Tuning a minibinder against a folate-pathway enzyme

The target is 2-amino-4-hydroxy-6-hydroxymethyldihydropteridine pyrophosphokinase from Marseilla massiliensis, or possibly one domain of it: MNSLTDSSRKSSSSNPLTHRVIIALGSNADHEANLNRALTLIGGVVDISRQTPAMWTEPVGKAAGMFLNSMVAGQTSLTLDELTEATKLMEAQCGRSAQGTAAGRIDIDIDILDYDGLRLHPDDWNRSYIKQLMKHI

The starting design is an 89-residue minibinder: DDRERRRRLIAQIYKLYLRIARILRARFPEFADKFREFFVAVFSPGGIARAVLELNGKTFRLEIDRGDDDYEEELVRQLEEVLDFLERQ

Predicted starting complex, target first:
């Protein structure tokens, strides 16, 4: 039977240079503007095929306000390592800073949840809002 | 089409950045932060970015205005010049 390392769906290799991804976004400041800016940046490296409606959630930890969350699915030519570093750059490009984060402001969080069937951030997959957003993917 | 062409250029630009940044962090750490700030500025609101890198006696003057019609191709050219130099070191 299939191993954990064989989750790539090799039988669908019509474009072997691309990888299927699911990306979560969340913002607690300038919510729609930051989500839209992040989606534009993500669209530069991901061919987005699905996007969820946005969903409000309560803040956790040091975050100062309500989060507006969304999720996208698509394909990328970047490796997981490349995409991970690219999303960190995109957070900075949306204005995220150490100073703002210390004040509880999260301009944007961009998290890769799935890359070619490899689930990342496993604790997040059990959260209610992640389950709700996944219904639209 | 034009949308797919732009996506390929942007993905290439990110890949070029990441390769250069890894070399800079390993071999020229004093310039890695400057290069990162340049790249962040390119895609931030405003879209104007400048940096000077001095690598093994060679000076690279990076300059991008995202308002220019061909900025993606110009950025690829500037990054390829830096990467080509670094890979020969």

The site lies mainly on two helical stretches of the target, Arg37 to Val45 and Glu82 to Gln93. Hydrophobic Leu41, Val45, Leu78, Leu89 and Met90 sit among polar residues such as Asp47, Glu85 and Gln93, and the binder meets them with its first two helices. All structures and outcomes here come from computation, and none from experiment. Each trial is compared with the baseline, the best design so far.

Should I expect Ala11Gln/Tyr14Asn to boost binding? No, expect a steep decline. In the binder's first helix, Ala11 only grazes the target, while Tyr14 rests on Val45, Ala86, Leu89 and Met90 and hydrogen-bonds to Gln93. The variant has no reliable pose. A small, polar asparagine probably cannot cover that greasy patch, though the glutamine may share the blame.

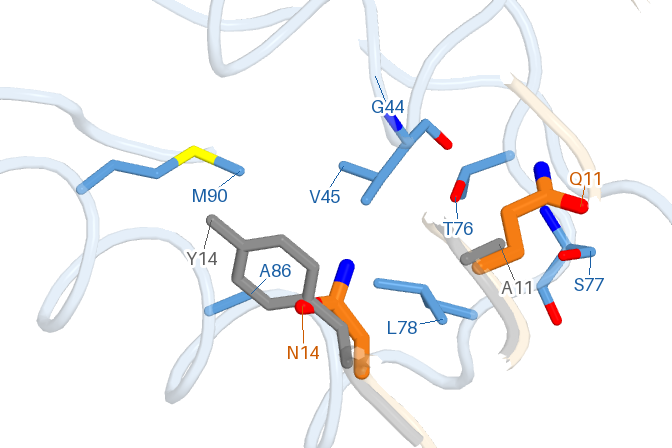
Ala11Gln/Tyr14Asn is laid onto the earlier pose near target Val45, Leu78 and Met90, with old side chains gray, new ones orange and target residues blue. Throughout, dashed lines are the polar contacts of just the one model drawn; the discussion ignores those that don't recur across predictions.

Does the Arg7Ala/Arg22Val variant bind more tightly than the baseline? No, the prediction is less tightly. Both arginines, in the first helix, form salt bridges: Arg7 with target Asp47 and Arg22 with Glu85. Both bridges go, as does Arg7's hydrogen bond to the Gly43 backbone. New hydrogen bonds from the binder's backbone to Gly44 and Gln93 apparently do not compensate.

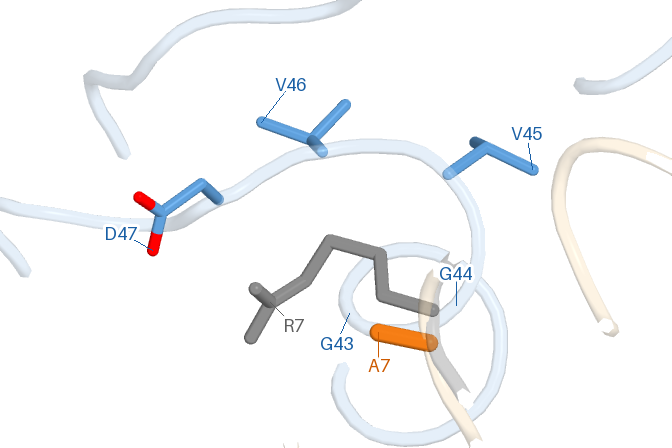
Arg7Ala is shown beside target Gly43, Gly44 and Asp47.

I need a binder at least as good as the baseline. Does Tyr14Phe/Arg22Val clear that bar? No, it is predicted to fall far short. Phenylalanine lacks the hydroxyl that bonds to target Gln93, and valine cannot form a salt bridge with Glu85. With no dependable pose to inspect, the two effects cannot be separated.

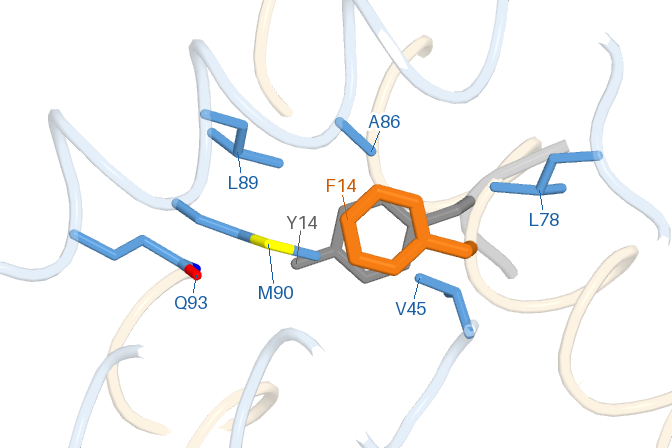
Tyr14Phe is shown with target Val45, Leu89, Met90 and Gln93.

Does Ile64Val push affinity up or down? Up, in the model, and it becomes the baseline. Position 64 lies in the binder's second strand and makes no lasting target contact with either side chain. Elsewhere, the backbone of binder Phe39 gains a hydrogen bond to Gln93. Removing a methyl group may let the fold settle differently, but the contacts do not establish that.

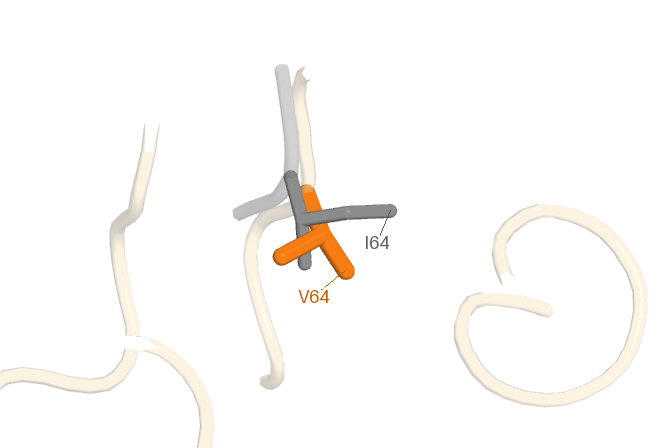
Ile64Val is shown with no target residue close enough to draw.

Is Phe39Leu likely to boost binding? No, expect a decline. In the binder's second helix, Phe39 leans on target Leu89. Leucine keeps the backbone hydrogen bond to Gln93 but loses that hydrophobic contact, which plausibly explains the cost in this setting.

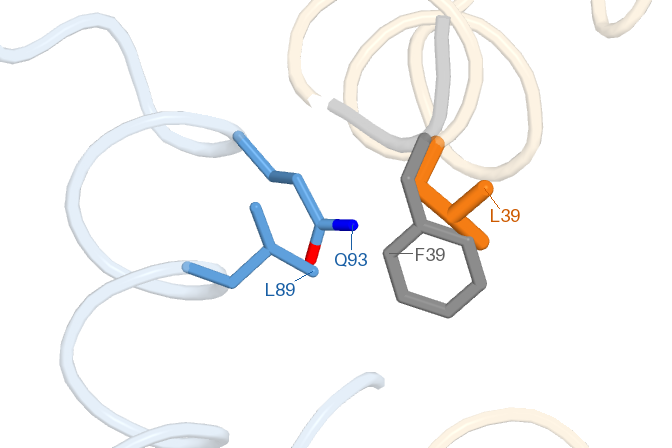
Phe39Leu is shown next to target Leu89 and Gln93.

Does Ile10Tyr/Phe43Leu bind more tightly than the baseline? No, far less tightly, by prediction. Tyrosine at position 10, in the first helix, lies against target Gly44 as isoleucine does, so its bulk buys no new partner. In the second helix, Phe43 touches target Leu41 and Gln93, but leucine retains only Gln93. The backbone bond from binder Phe39 also disappears.

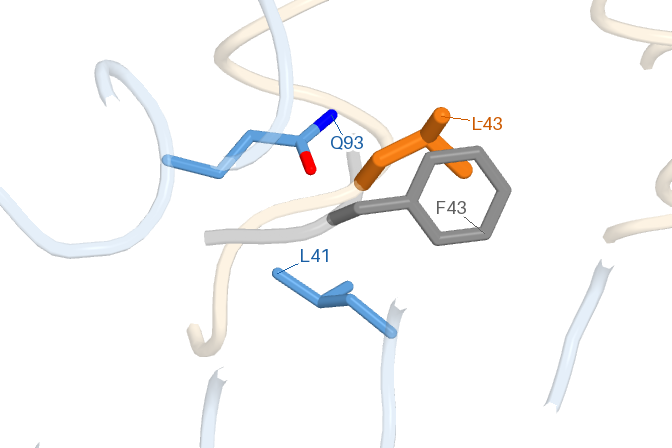
Phe43Leu is shown with target Leu41 and Gln93.

Is Arg7Lys/Lys15Arg at least as good as the baseline? No, its predicted binding falls short. Lys7 only brushes target Asp47, losing the salt bridge. Further along the first helix, Arg15 still touches Leu78 and hydrogen-bonds to Ser77, but gives up the lysine's contact with Glu82. The charges are unchanged, so reach and shape probably matter.

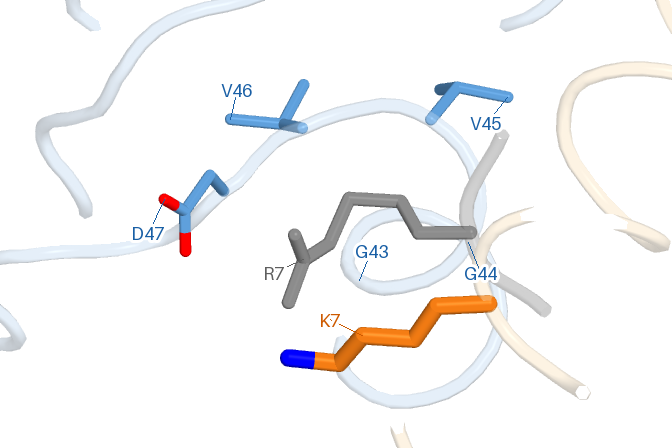
Arg7Lys is shown near target Gly43, Gly44 and Asp47.

Which way does Ala11Arg/Tyr17Trp move affinity? Down, according to the model. Arg11 merely skims the target, forming no salt bridge with nearby Asp47, and binder Arg7 stops packing against that aspartate. Trp17, in the first helix, adds Glu85 to the tyrosine's contact with Leu89, and binder Arg22 gains a salt bridge to Glu85. The arginine may crowd its neighbours enough to outweigh these gains.

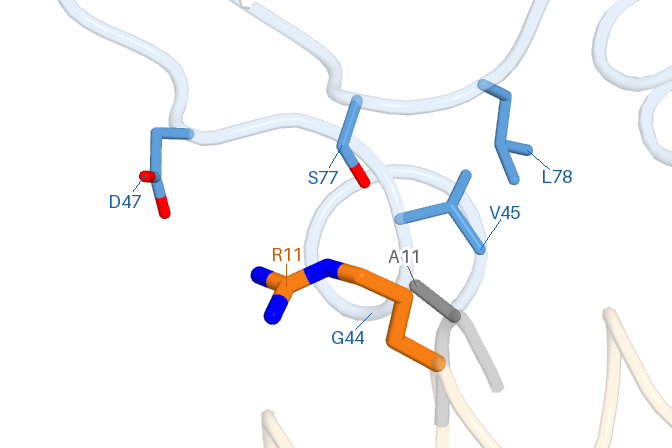
Ala11Arg is shown near target Val45, Asp47 and Ser77.

Should I expect Ala41Leu/Phe43Leu to boost binding? Yes, a boost is likely, and the pair joins the baseline. Binder position 41, in the second helix, has no steady target contact before or after. Leu43 keeps the phenylalanine's partners, target Leu41 and Gln93, and adds Leu89. Binder Ser44 gains a hydrogen bond to Gln93, while Tyr14 and Phe39 lose theirs. Since Phe43Leu fared badly alongside Ile10Tyr, its value may depend on its neighbours.

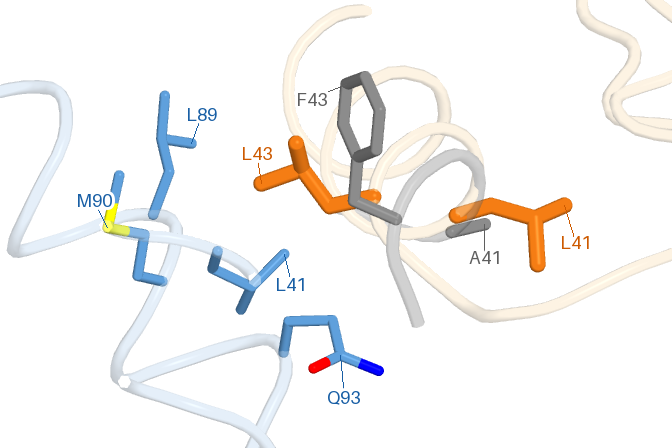
Ala41Leu/Phe43Leu is shown with target Leu41, Leu89, Met90 and Gln93.

Does Ile10Leu/Arg36Gln bind more tightly than the baseline? No, the model has it binding much less tightly. Position 10 still touches target Gly44, and position 36, in the second helix, still touches Leu89. Binder Leu43, however, loses target Leu41 and Leu89 while gaining a backbone hydrogen bond to Gln93. That suggests a shift that trades away hydrophobic packing, and either mutation could cause it.

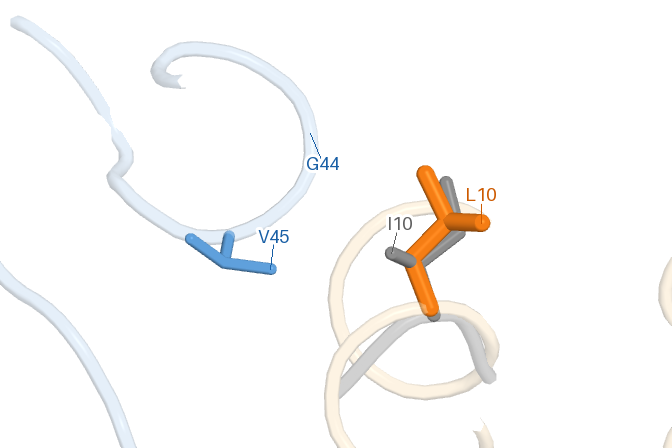
Ile10Leu is shown beside target Gly44 and Val45.

Does Ala11Gly/Phe39Leu measure up to the baseline? Yes, it is predicted to surpass it, and both mutations carry forward. Gly11, like alanine, hardly touches the target. This time Leu39 keeps the contact with Leu89, and it adds a backbone hydrogen bond to Gln93. Binder Tyr14 gains target Leu41 and recovers its bond to Gln93, while Arg7 moves from Val45, Val46 and Asp47 to Gly43. Glycine may let the helix sit closer, but the background has also changed since Phe39Leu was tried alone.

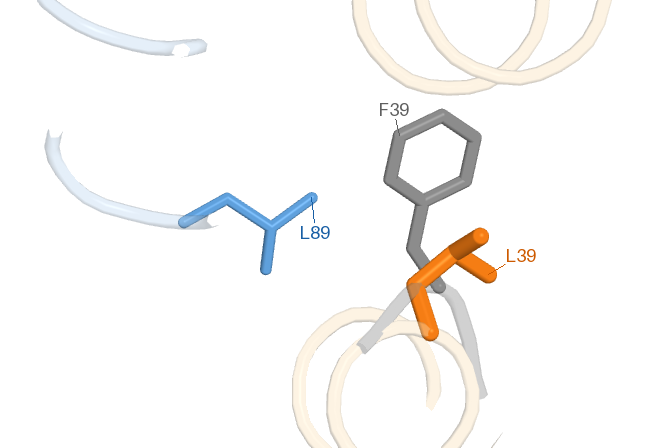
Phe39Leu is shown beside target Leu89.

Does Tyr14Phe/Ala21Ile push affinity up or down? Neither, the model suggests, so the baseline stays. Phe14 loses the hydrogen bond to target Gln93 but keeps the tyrosine's hydrophobic partners and adds Ala86. Position 21, in the first helix, only grazes Glu85 either way. The ring seems to matter more than the hydroxyl here, so the earlier drop with Tyr14Phe may reflect Arg22Val or the older background.

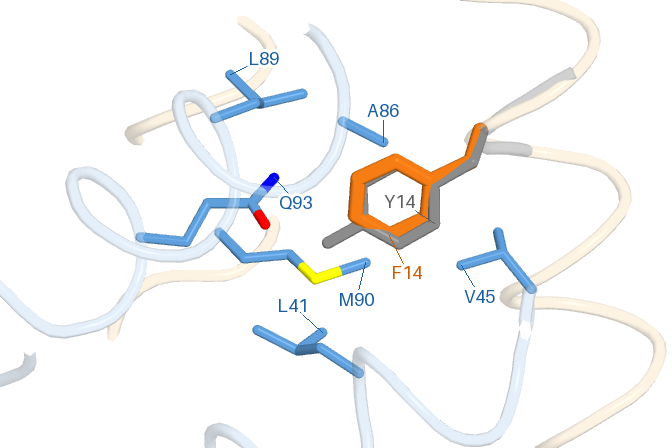
Tyr14Phe is shown among target Leu41, Val45, Ala86, Leu89, Met90 and Gln93.

Can I expect a boost from Leu39Trp? No, expect a sharp decline. Tryptophan still touches target Leu89, but the backbone bond to Gln93 is gone. Binder Tyr14 also loses target Leu41, Tyr17 loses Glu85, and Val40 loses Ala92. Such scattered losses suggest that the large ring wedges the surfaces apart.

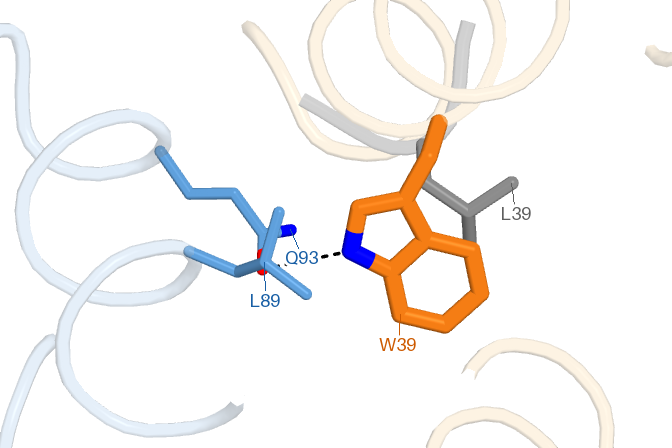
Leu39Trp is shown with target Leu89 and Gln93.

Does Gly11Leu/Leu43Trp bind more tightly than the baseline? No, a weaker hold is predicted. Leu11 now presses on target Val45 and Leu78. Trp43 keeps target Leu41 and Gln93 and adds a hydrogen bond from its backbone to Arg37. Yet binder Tyr14 loses target Leu41, so the added bulk may displace more useful packing.

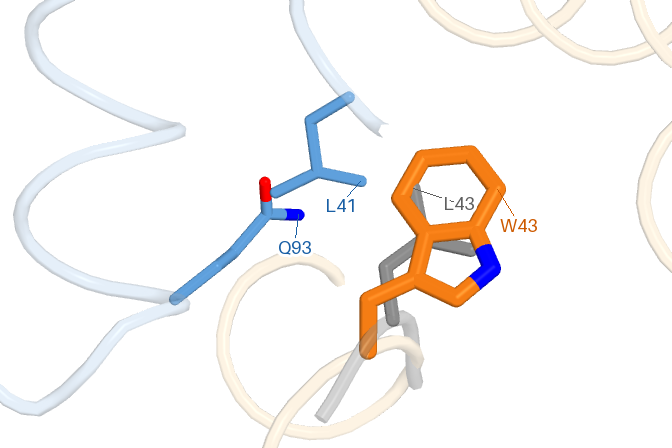
Leu43Trp is shown next to target Leu41 and Gln93.

Does Leu18Met/Val40Trp at least match the baseline? No, it falls well short in the model. In the first helix, Leu18 touches target Leu78, Glu82 and Glu85, and methionine trades Leu78 for Ala86. In the second, Trp40 keeps the valine's contact with Ala92 but loses Gln93. Binder Arg36 and Leu39 both leave Leu89, and Tyr14 leaves target Leu41, as though the tryptophan lifts the binder away.

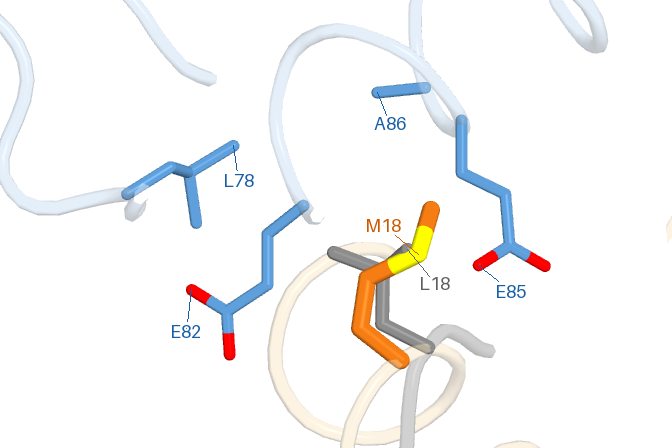
Leu18Met is shown with target Leu78, Glu82, Glu85 and Ala86.

Which way does Leu18Met/Arg36Met move affinity? Far down, by prediction. Met18 again misses target Leu78, while Met36 touches Leu89 as the arginine does. Binder Tyr14 gains Ala86 and Lys15 gains Glu82, but Tyr14 loses target Leu41, Arg7 loses Gly43 and Tyr17 loses Glu85. Branched leucine may fit position 18 better than flexible methionine, though that mutation is never tested alone.

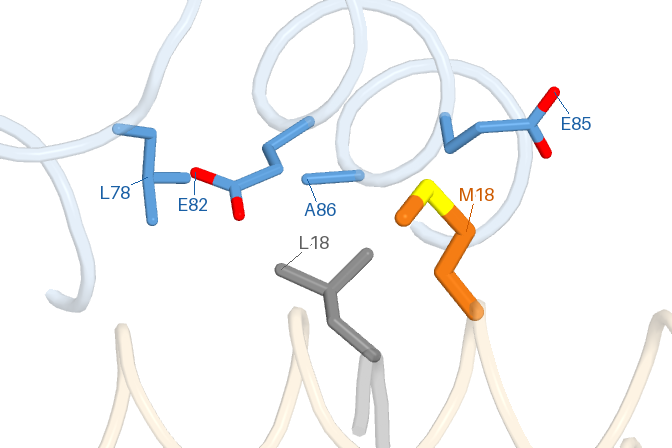
Leu18Met is shown near target Leu78, Glu82, Glu85 and Ala86.

The best design carries Ala11Gly/Phe39Leu/Ala41Leu/Phe43Leu/Ile64Val. It has a confidently modelled interface and is predicted to bind far better than the start: DDRERRRRLIGQIYKLYLRIARILRARFPEFADKFREFLVLVLSPGGIARAVLELNGKTFRLEVDRGDDDYEEELVRQLEEVLDFLERQ

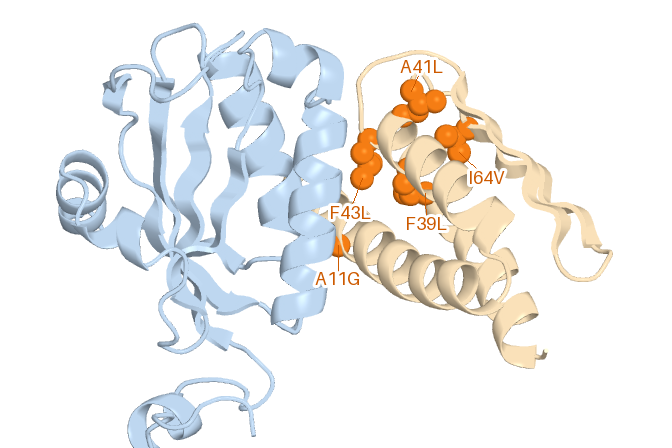
The final complex is shown with the target pale blue, the binder pale orange and the side chains that differ from the start as orange spheres.

For this target, the predictions favor an aromatic ring at binder position 14, covering target Leu41, Val45, Leu89 and Met90. Around it they favor medium-sized hydrophobic side chains: Ile10 against target Leu41 and Gly44, Leu18 against Leu78, Leu39 against Leu89, Val40 against Ala92, and Leu43 against target Leu41. Position 11 seems best kept tiny. The preferences at 39 and 43 depend on context, and away from the interface the model favors Val64 and accepts leucine at 41.

At the rim, the best design offers target Gln93 hydrogen bonds from Tyr14, Ser44 and the Leu39 backbone, and pairs Arg25 with Glu85. Arg7, Lys15, Arg22 and Arg36 look worth keeping, since every variant replacing one is predicted to do worse, though always alongside a second mutation. Above all, the predictions discourage extra bulk: tryptophan loses alone at 39, and in combination at 17, 40 and 43.